# Side-chain substitutions in a minibinder against a DUF5753 protein

The surface covered by this binder combined helices, strands and loops, with acidic side chains lying among nonpolar ones. It belonged to a DUF5753 domain-containing protein from Actinomycetes, and the 81-residue minibinder lay across it with two helices.

Target sequence: MRVMLHAHVDTESGNEAIRNGKMPQMMNSVMEQLKPEAAYFFPSMGRRSCMFIFDMQDSSQLPPVAETFFMELGAEVEIVPVMNADDLKKGLESLKTRG

Starting binder sequence: SEEEKSIRKQIRYFEERARETKVDVKESRKEYEEIVAEYEEAGEDAEGAEKVRKTRTKWRTYLRMKNNYKRIAAFLKRLLQ

In silico complex, binder last:
């Protein structure tokens, strides 16, 4: 299923991760684990934030990635099912009953 | 199903982590409150201010962790509904 993982990094933890060079390594590890179709990094409400859109093939993918964000980055994390434009088109097409 | 079993396993993981972290929230909050009281009584010097900051950060970190674990467990439970 297509999901979005949205994270806001704790300011102090993020500063330390940049200072010690771990931030790029942690982000690369997350991207290798999730293999997202899209990844965005942006500021939000004064915090470093990121968003990954990926196909969650099994819920066992969540603990390793979640713990990186929680324990290493002190992040607030939200996971939400999402649709791209094609998913939405297919959903709307199924509402047009022709049978 | 195998998928439902996996989801239930991860729900248990995150719920247990939330429960364990709740204890840490309580303990770190008490430590923070004690350090603040000492800082206010002993004069507001730089060393005391640093201790207040460190204990507040520890407490807030555990609180975020607890809420995160609960939120992910809630997301997984919705997949079973």
């Amino acid at each position: 299923m297509r999901v979005m993982l949205h994270a806001h990094v704790d300011t102090e933890s993020g500063n330390e991760a940049i200072r010690n060079g771990k931030m790029p390594q942690m982000m690369n590890s997350v991207m290798e684990q999730l293999k997202p179709e899209a990844a965005y990094f942006f500021p939000s409400m004064g915090r470093r934030s990121c968003m990954f859109i990926f196909d969650m093939q099994d819920s066992s993918q969540l603990p390793p990635v979640a713990e990186t964000f929680f324990m290493e980055l002190g992040a607030e994390v939200e996971i939400v099912p999402v649709m791209n434009a094609d998913d939405l088109k297919k959903g709307l097409e199924s509402l047009k009953t022709r049978g | 199903s195998e998928e439902e079993k996996s989801i239930r396993k991860q729900i248990r993981y995150f719920e247990e982590r939330a429960r364990e972290t709740k204890v840490d929230v309580k303990e770190s909050r008490k430590e923070y409150e004690e350090i603040v009281a000492e800082y206010e009584e002993a004069g507001e010097d730089a060393e005391g201010a640093e201790k207040v900051r460190k204990t507040r950060t520890k407490w807030r970190t555990y609180l975020r962790m607890k809420n995160n674990y609960k939120r992910i467990a809630a997301f997984l439970k919705r997949l079973l509904q």

All structures and all effects on binding were computed, not measured. Each mutant was made from, and compared with, the best design so far, called the baseline.

1. For F14R with F75S, predicted binding was lower. Binder Phe14 had rested on target Leu62, Pro63 and Ala66, and binder Phe75 on target Met56, Ile79, Val80 and Pro81. Polar replacements probably suited these nonpolar patches poorly, although the mutant could not be placed reliably and neither substitution was tested alone.

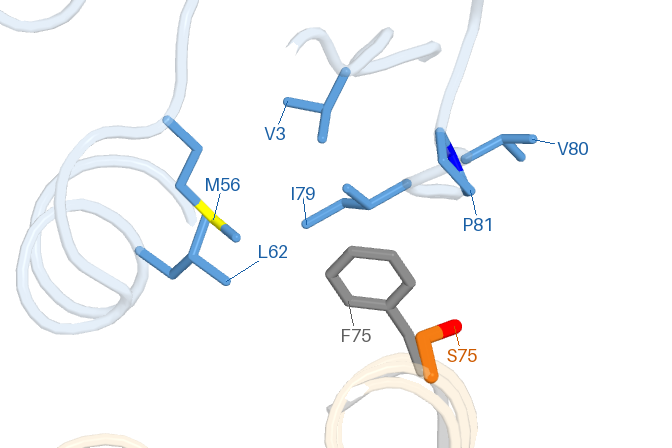
F75S laid onto the baseline pose, with the old side chain gray, the new one orange, and target residues including Met56, Ile79 and Pro81 blue. Only one of the repeated predictions is pictured each time, with dashes for its possible hydrogen bonds; the description keeps to bonds found in a majority of the models.

2. The Y13M, R71T mutant was predicted to bind worse and was dropped. Binder Tyr13 had touched target Pro63 and hydrogen-bonded to Glu67, while binder Arg71 had bonded to the backbone of target Val77. No dependable pose emerged, so loss of these bonds was only a possible cause.

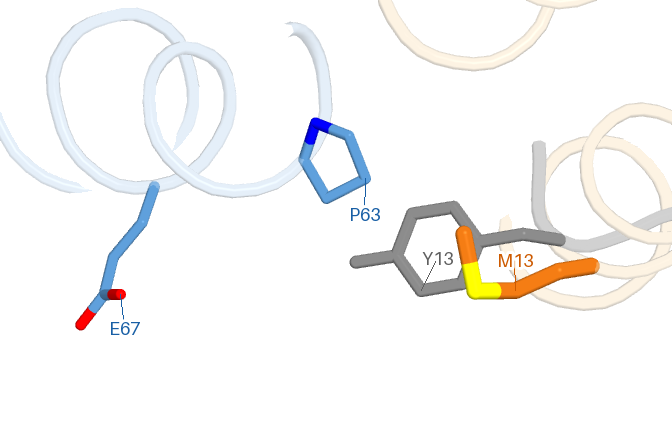
Y13M beside target Pro63 and Glu67.

3. The complex with the S6Y, L76F mutant was predicted to be far less tight than the baseline's, and its geometry was uncertain. Binder Ser6 had hydrogen-bonded to target Asp58 and Ser59, whereas binder Leu76 had only grazed target Ser59 and Leu62. Either new ring might have crowded this region.

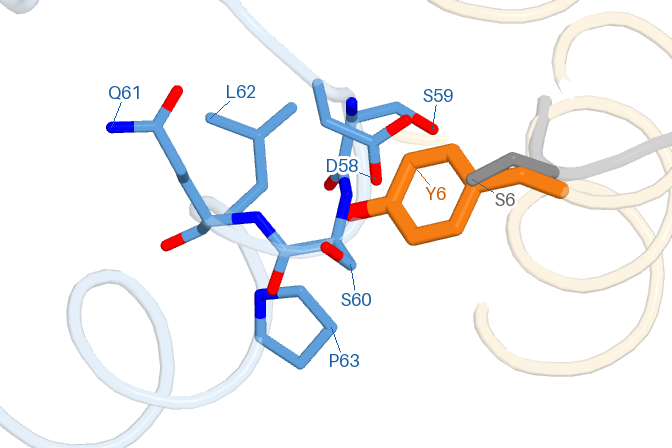
S6Y laid onto the baseline pose, near target Asp58, Ser59 and Leu62.

4. S6Y alone yielded a binder expected to grip far less firmly, again without a reliable pose. A large loss therefore did not require L76F. Serine's short side chain had let the first helix bond closely to target Asp58 and Ser59, an approach that tyrosine probably obstructed.

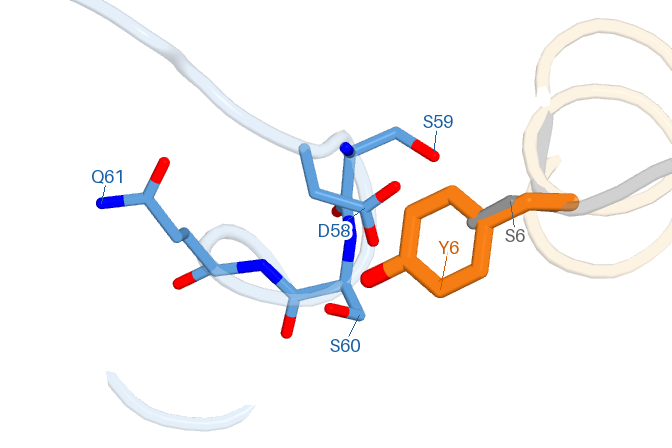
S6Y superimposed on the baseline pose, with target Asp58, Ser59, Ser60 and Gln61.

5. The computed consequence of Q10L was a loss of binding. Binder Gln10, on the first helix, had lain against target Ser59, Ser60 and Pro63. Branched, nonpolar leucine may have matched the serines less well than a flexible amide, but there was no trustworthy structure to confirm this.

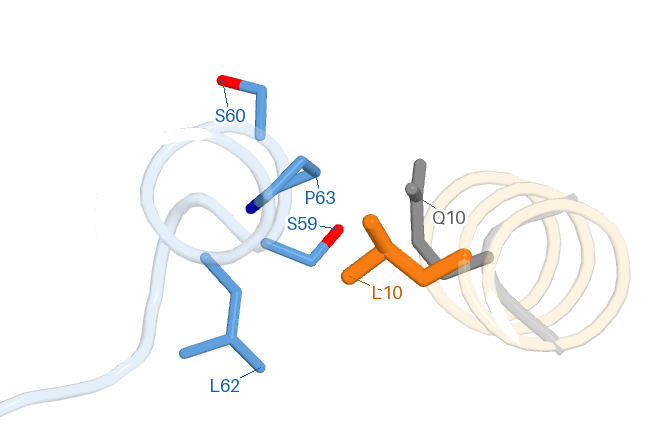
Q10L among target Ser59, Ser60, Leu62 and Pro63.

6. For R12E with A74K, predicted binding held about steady, and the baseline was retained. Neither binder position made a persistent contact with the target before or after, which presumably explained why even a charge reversal was tolerated.

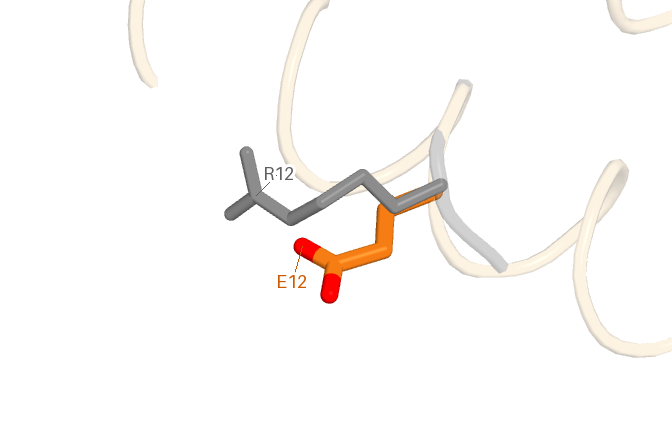
R12E, with no target residue near enough to be drawn.

7. The N68Y, Y69H mutant was modelled as binding far worse and was discarded. On the binder's second helix, Asn68 had met target Phe70 and Glu76 and hydrogen-bonded to the backbone of Ala75 and Val77. Binder Tyr69 had bonded to target Glu67 and leaned on Phe70. Added bulk at 68 or shorter reach at 69 could have been responsible, but the new contacts were unresolved.

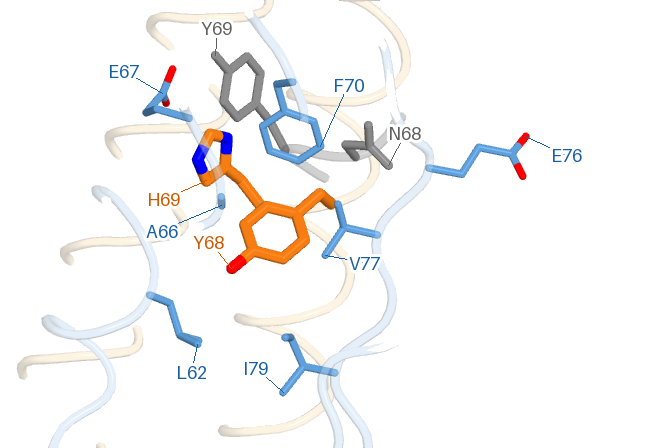
N68Y and Y69H with target Glu67, Phe70, Glu76 and Val77.

8. The S6D, F14L mutant formed a weaker predicted complex, with no well-defined pose. Aspartate at binder position 6 would bring negative charge toward target Asp58, and leucine would offer less surface than phenylalanine to target Leu62, Pro63 and Ala66. These possible costs could not be separated.

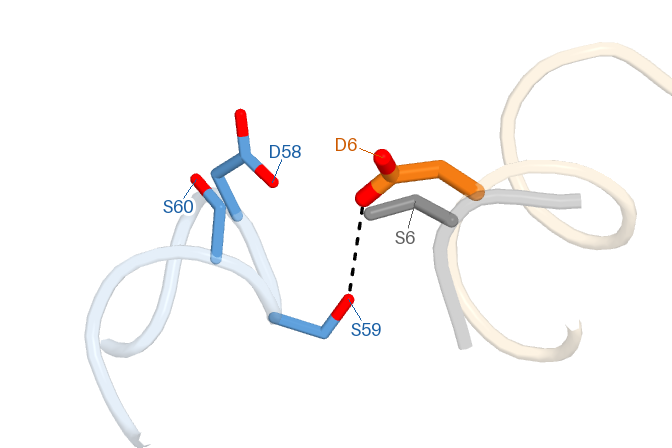
S6D beside target Asp58, Ser59 and Ser60.

9. R17M gave a binder predicted to hold the target less firmly. Arg17, on the binder's first helix, had formed a salt bridge with target Glu67. Although the mutant's placement was uncertain, uncharged methionine could not supply that pairing, which suggested that the charge mattered.

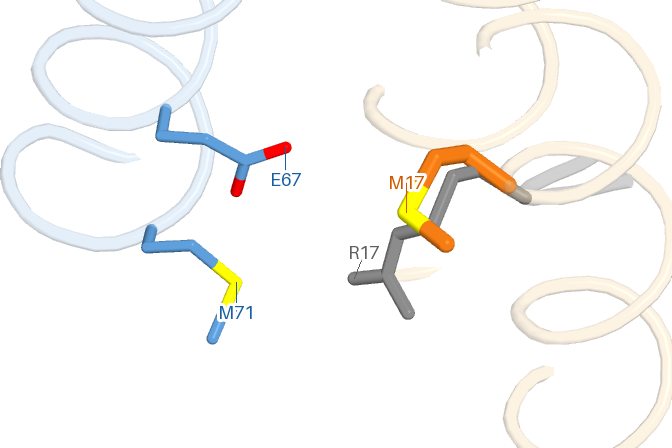
R17M near target Glu67 and Met71.

10. N68M with I72L brought a large loss in computed binding. Methionine lacked the amide through which binder Asn68 had bonded to the target backbone, and leucine moved the branch point of binder Ile72, which had fitted against target Phe70 and Ile79. No credible pose was obtained, and neither substitution could be singled out.

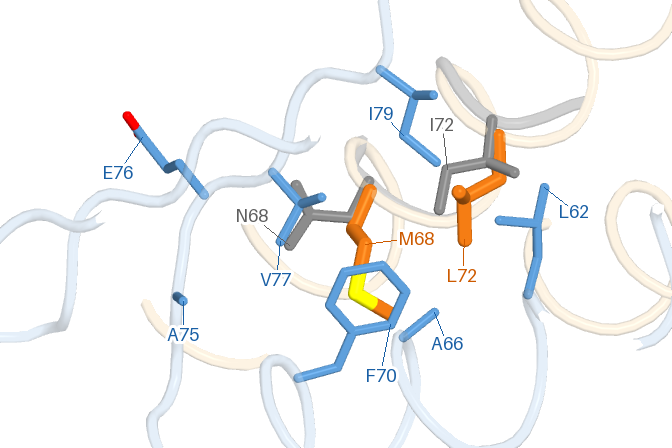
N68M and I72L laid onto the baseline pose, near target Phe70, Val77 and Ile79.

11. For Y13L with N68E, expected binding was lower. Leucine could not reproduce the hydrogen bond from binder Tyr13 to target Glu67, and glutamate at binder position 68 would sit near target Glu76, inviting repulsion. Both explanations remained inferences, since the mutant's position on the target was unclear.

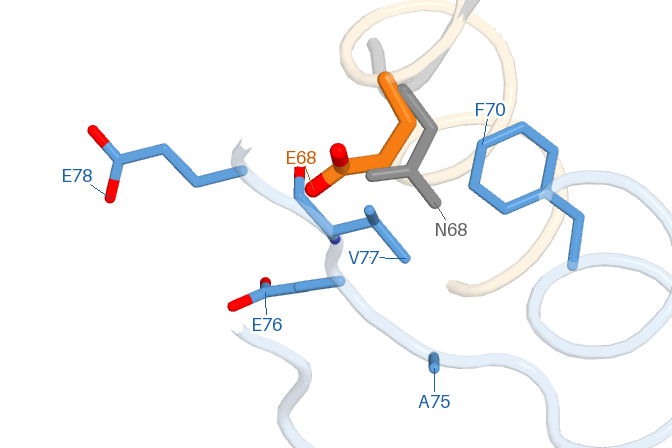
N68E overlaid on the baseline pose, with target Phe70, Glu76 and Glu78.

12. The Y69L, R71K mutant bound worse in the prediction and was set aside. Leucine removed the ring and hydroxyl that binder Tyr69 had presented to target Phe70 and Glu67. Lysine preserved the charge of binder Arg71, though perhaps not its bond to the backbone of target Val77. The pose was too uncertain to tell which mattered.

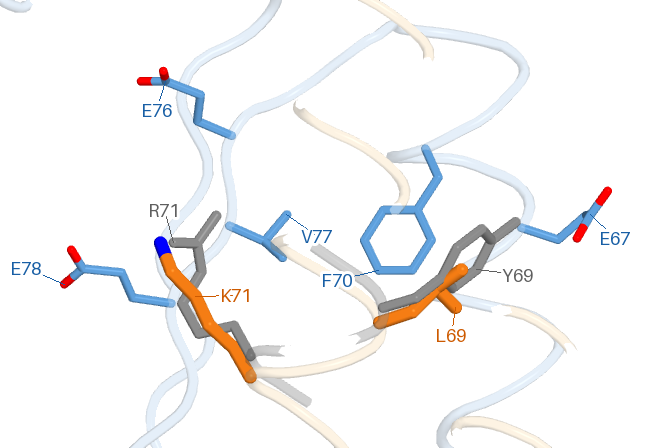
Y69L and R71K with target Glu67, Phe70 and Val77.

13. The complex with the M65L mutant was predicted to be far tighter, and this design became the baseline. Met65, on the binder's second helix, had scarcely reached target Phe70 and Met71, whereas leucine packed against both. Its less flexible, branched side chain probably settled more readily on this nonpolar patch.

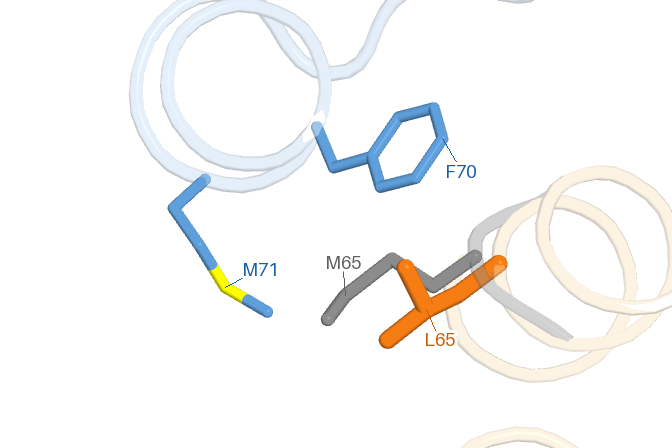
M65L beside target Phe70 and Met71.

14. N68G yielded a binder expected to grip about as firmly as the baseline, and was not adopted. Glycine only brushed target Phe70 and gave up asparagine's bonds to the backbone of target Ala75 and Val77. Binder Arg71 also lost its bond to Val77. The contacts did not explain why these losses cost so little.

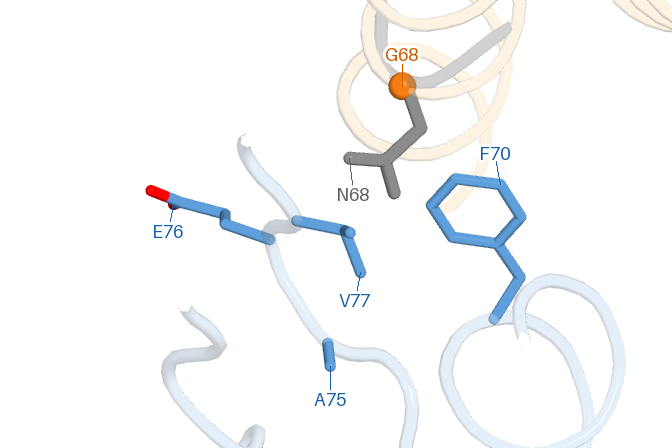
N68G with target Phe70, Ala75, Glu76 and Val77.

15. L65A with R71M produced a gain in computed binding, and both were carried forward. Binder Ala65 kept little contact with target Phe70 and Met71, and binder Ile72 lost touch with target Ile79. However, the binder's new Met71 traded a backbone hydrogen bond for packing along the target strand at Val77, Glu78 and Ile79. Binder Thr57 and Thr61 also gained contact with target Glu12 and Gly74, respectively, and binder Arg60 formed a salt bridge with target Asp10. These additions may have outweighed the losses, but neither substitution could be credited alone.

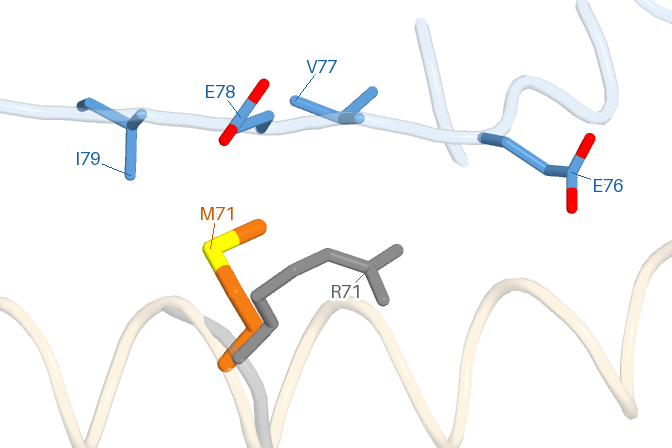
R71M alongside target Glu76, Val77, Glu78 and Ile79.

16. For N68W with Y69W, predicted binding was far lower. Binder Asn68 had been bonded to the backbone of target Ala75 and Val77, and binder Tyr69 had nestled against target Glu67, Phe70 and Met71. Adjacent tryptophans were plausibly too bulky here, though no reliable arrangement was found.

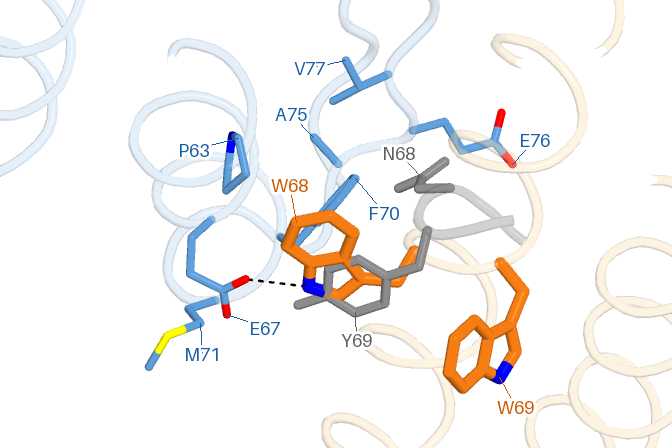
N68W and Y69W near target Glu67, Phe70, Met71 and Val77.

17. The Q10D, T61S mutant was computed to bind worse and was rejected. Binder Asp10 hydrogen-bonded to target Ser59 and the backbone of Ser60, but put its negative charge close to target Asp58. Binder Ser61 retained little of threonine's contact with target Gly74. Binder Ser6 also lost its bonds to target Ser59, and binder Arg60 its salt bridge to target Asp10. Repulsion and looser packing may both have contributed.

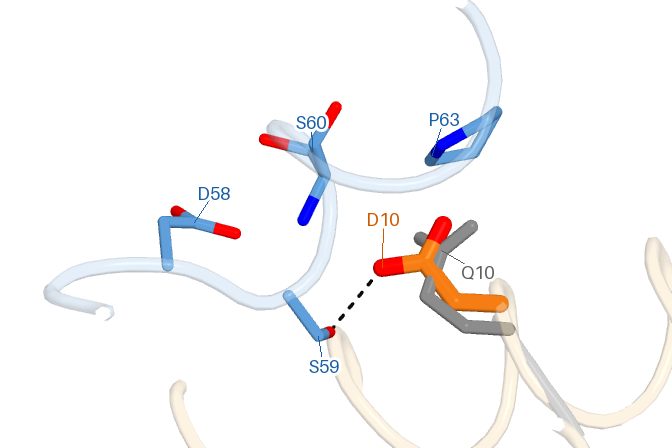
Q10D among target Asp58, Ser59, Ser60 and Pro63.

18. With N68G made in the baseline carrying Ala65 and Met71, the complex was predicted to be tighter, and the substitution was kept. Glycine again surrendered the bonds to target Ala75 and Val77 and most contact with Phe70, but binder Ala65 now packed against that ring. Removing the side chain may have let the helix settle closer. The contrast with mutant 14 showed that a substitution's effect could depend on its neighbours.

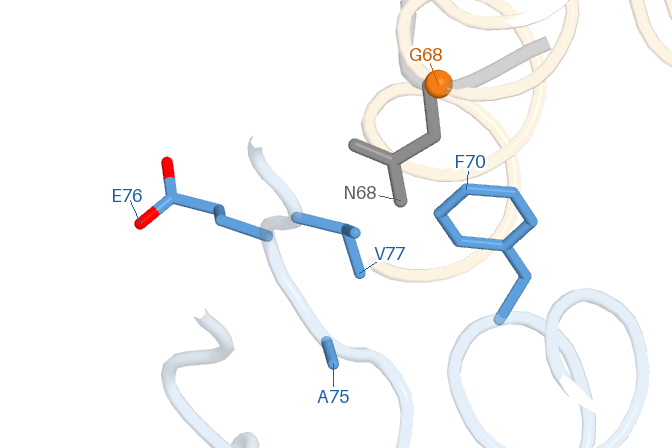
N68G near target Phe70, Ala75, Glu76 and Val77.

The best design overall was mutant 18, which differed from the start by M65A, N68G and R71M. It was predicted to bind far better than the starting binder, through a confidently modelled interface.

Final binder sequence: SEEEKSIRKQIRYFEERARETKVDVKESRKEYEEIVAEYEEAGEDAEGAEKVRKTRTKWRTYLRAKNGYKMIAAFLKRLLQ

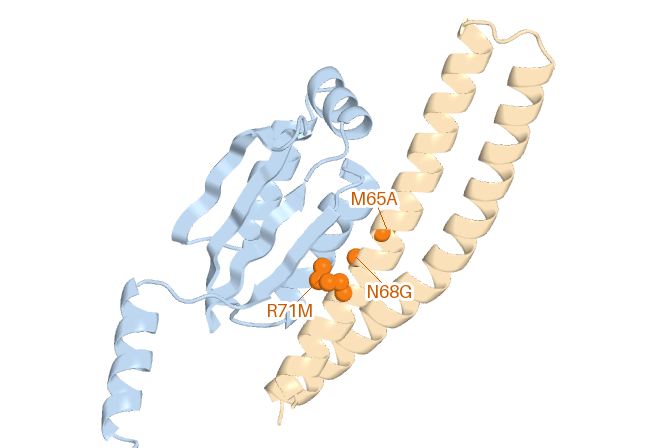
The final complex, with the target pale blue, the binder pale orange and the side chains that differ from the start as orange spheres.

On the binder's first helix, the predictions favored small, polar Ser6 and neutral Gln10 around target Ser59, aromatic Tyr13 and Phe14 over target Pro63, and positive Arg17 opposite target Glu67. On the second helix, the favored design used Tyr69 to bond to target Glu67, and nonpolar Met71, Ile72 and Phe75 to cover the target strand from Val77 to Pro81. Support for the aromatic and nonpolar choices came from contacts and paired substitutions only. Binder Arg53, Arg60 and Arg64 complemented the acidic target residues Glu12, Asp10 and Glu76, but were never varied.

Near target Phe70, the predictions preferred leucine to methionine at binder position 65, and ranked highest the small residues Ala65 and Gly68 combined with binder Met71. They disfavored tyrosine at position 6, leucine at 10 and removal of the charge at 17. Mutants that placed an acid near target Asp58, replaced the interface aromatics or enlarged binder residue 68 were also consistently predicted to bind less well.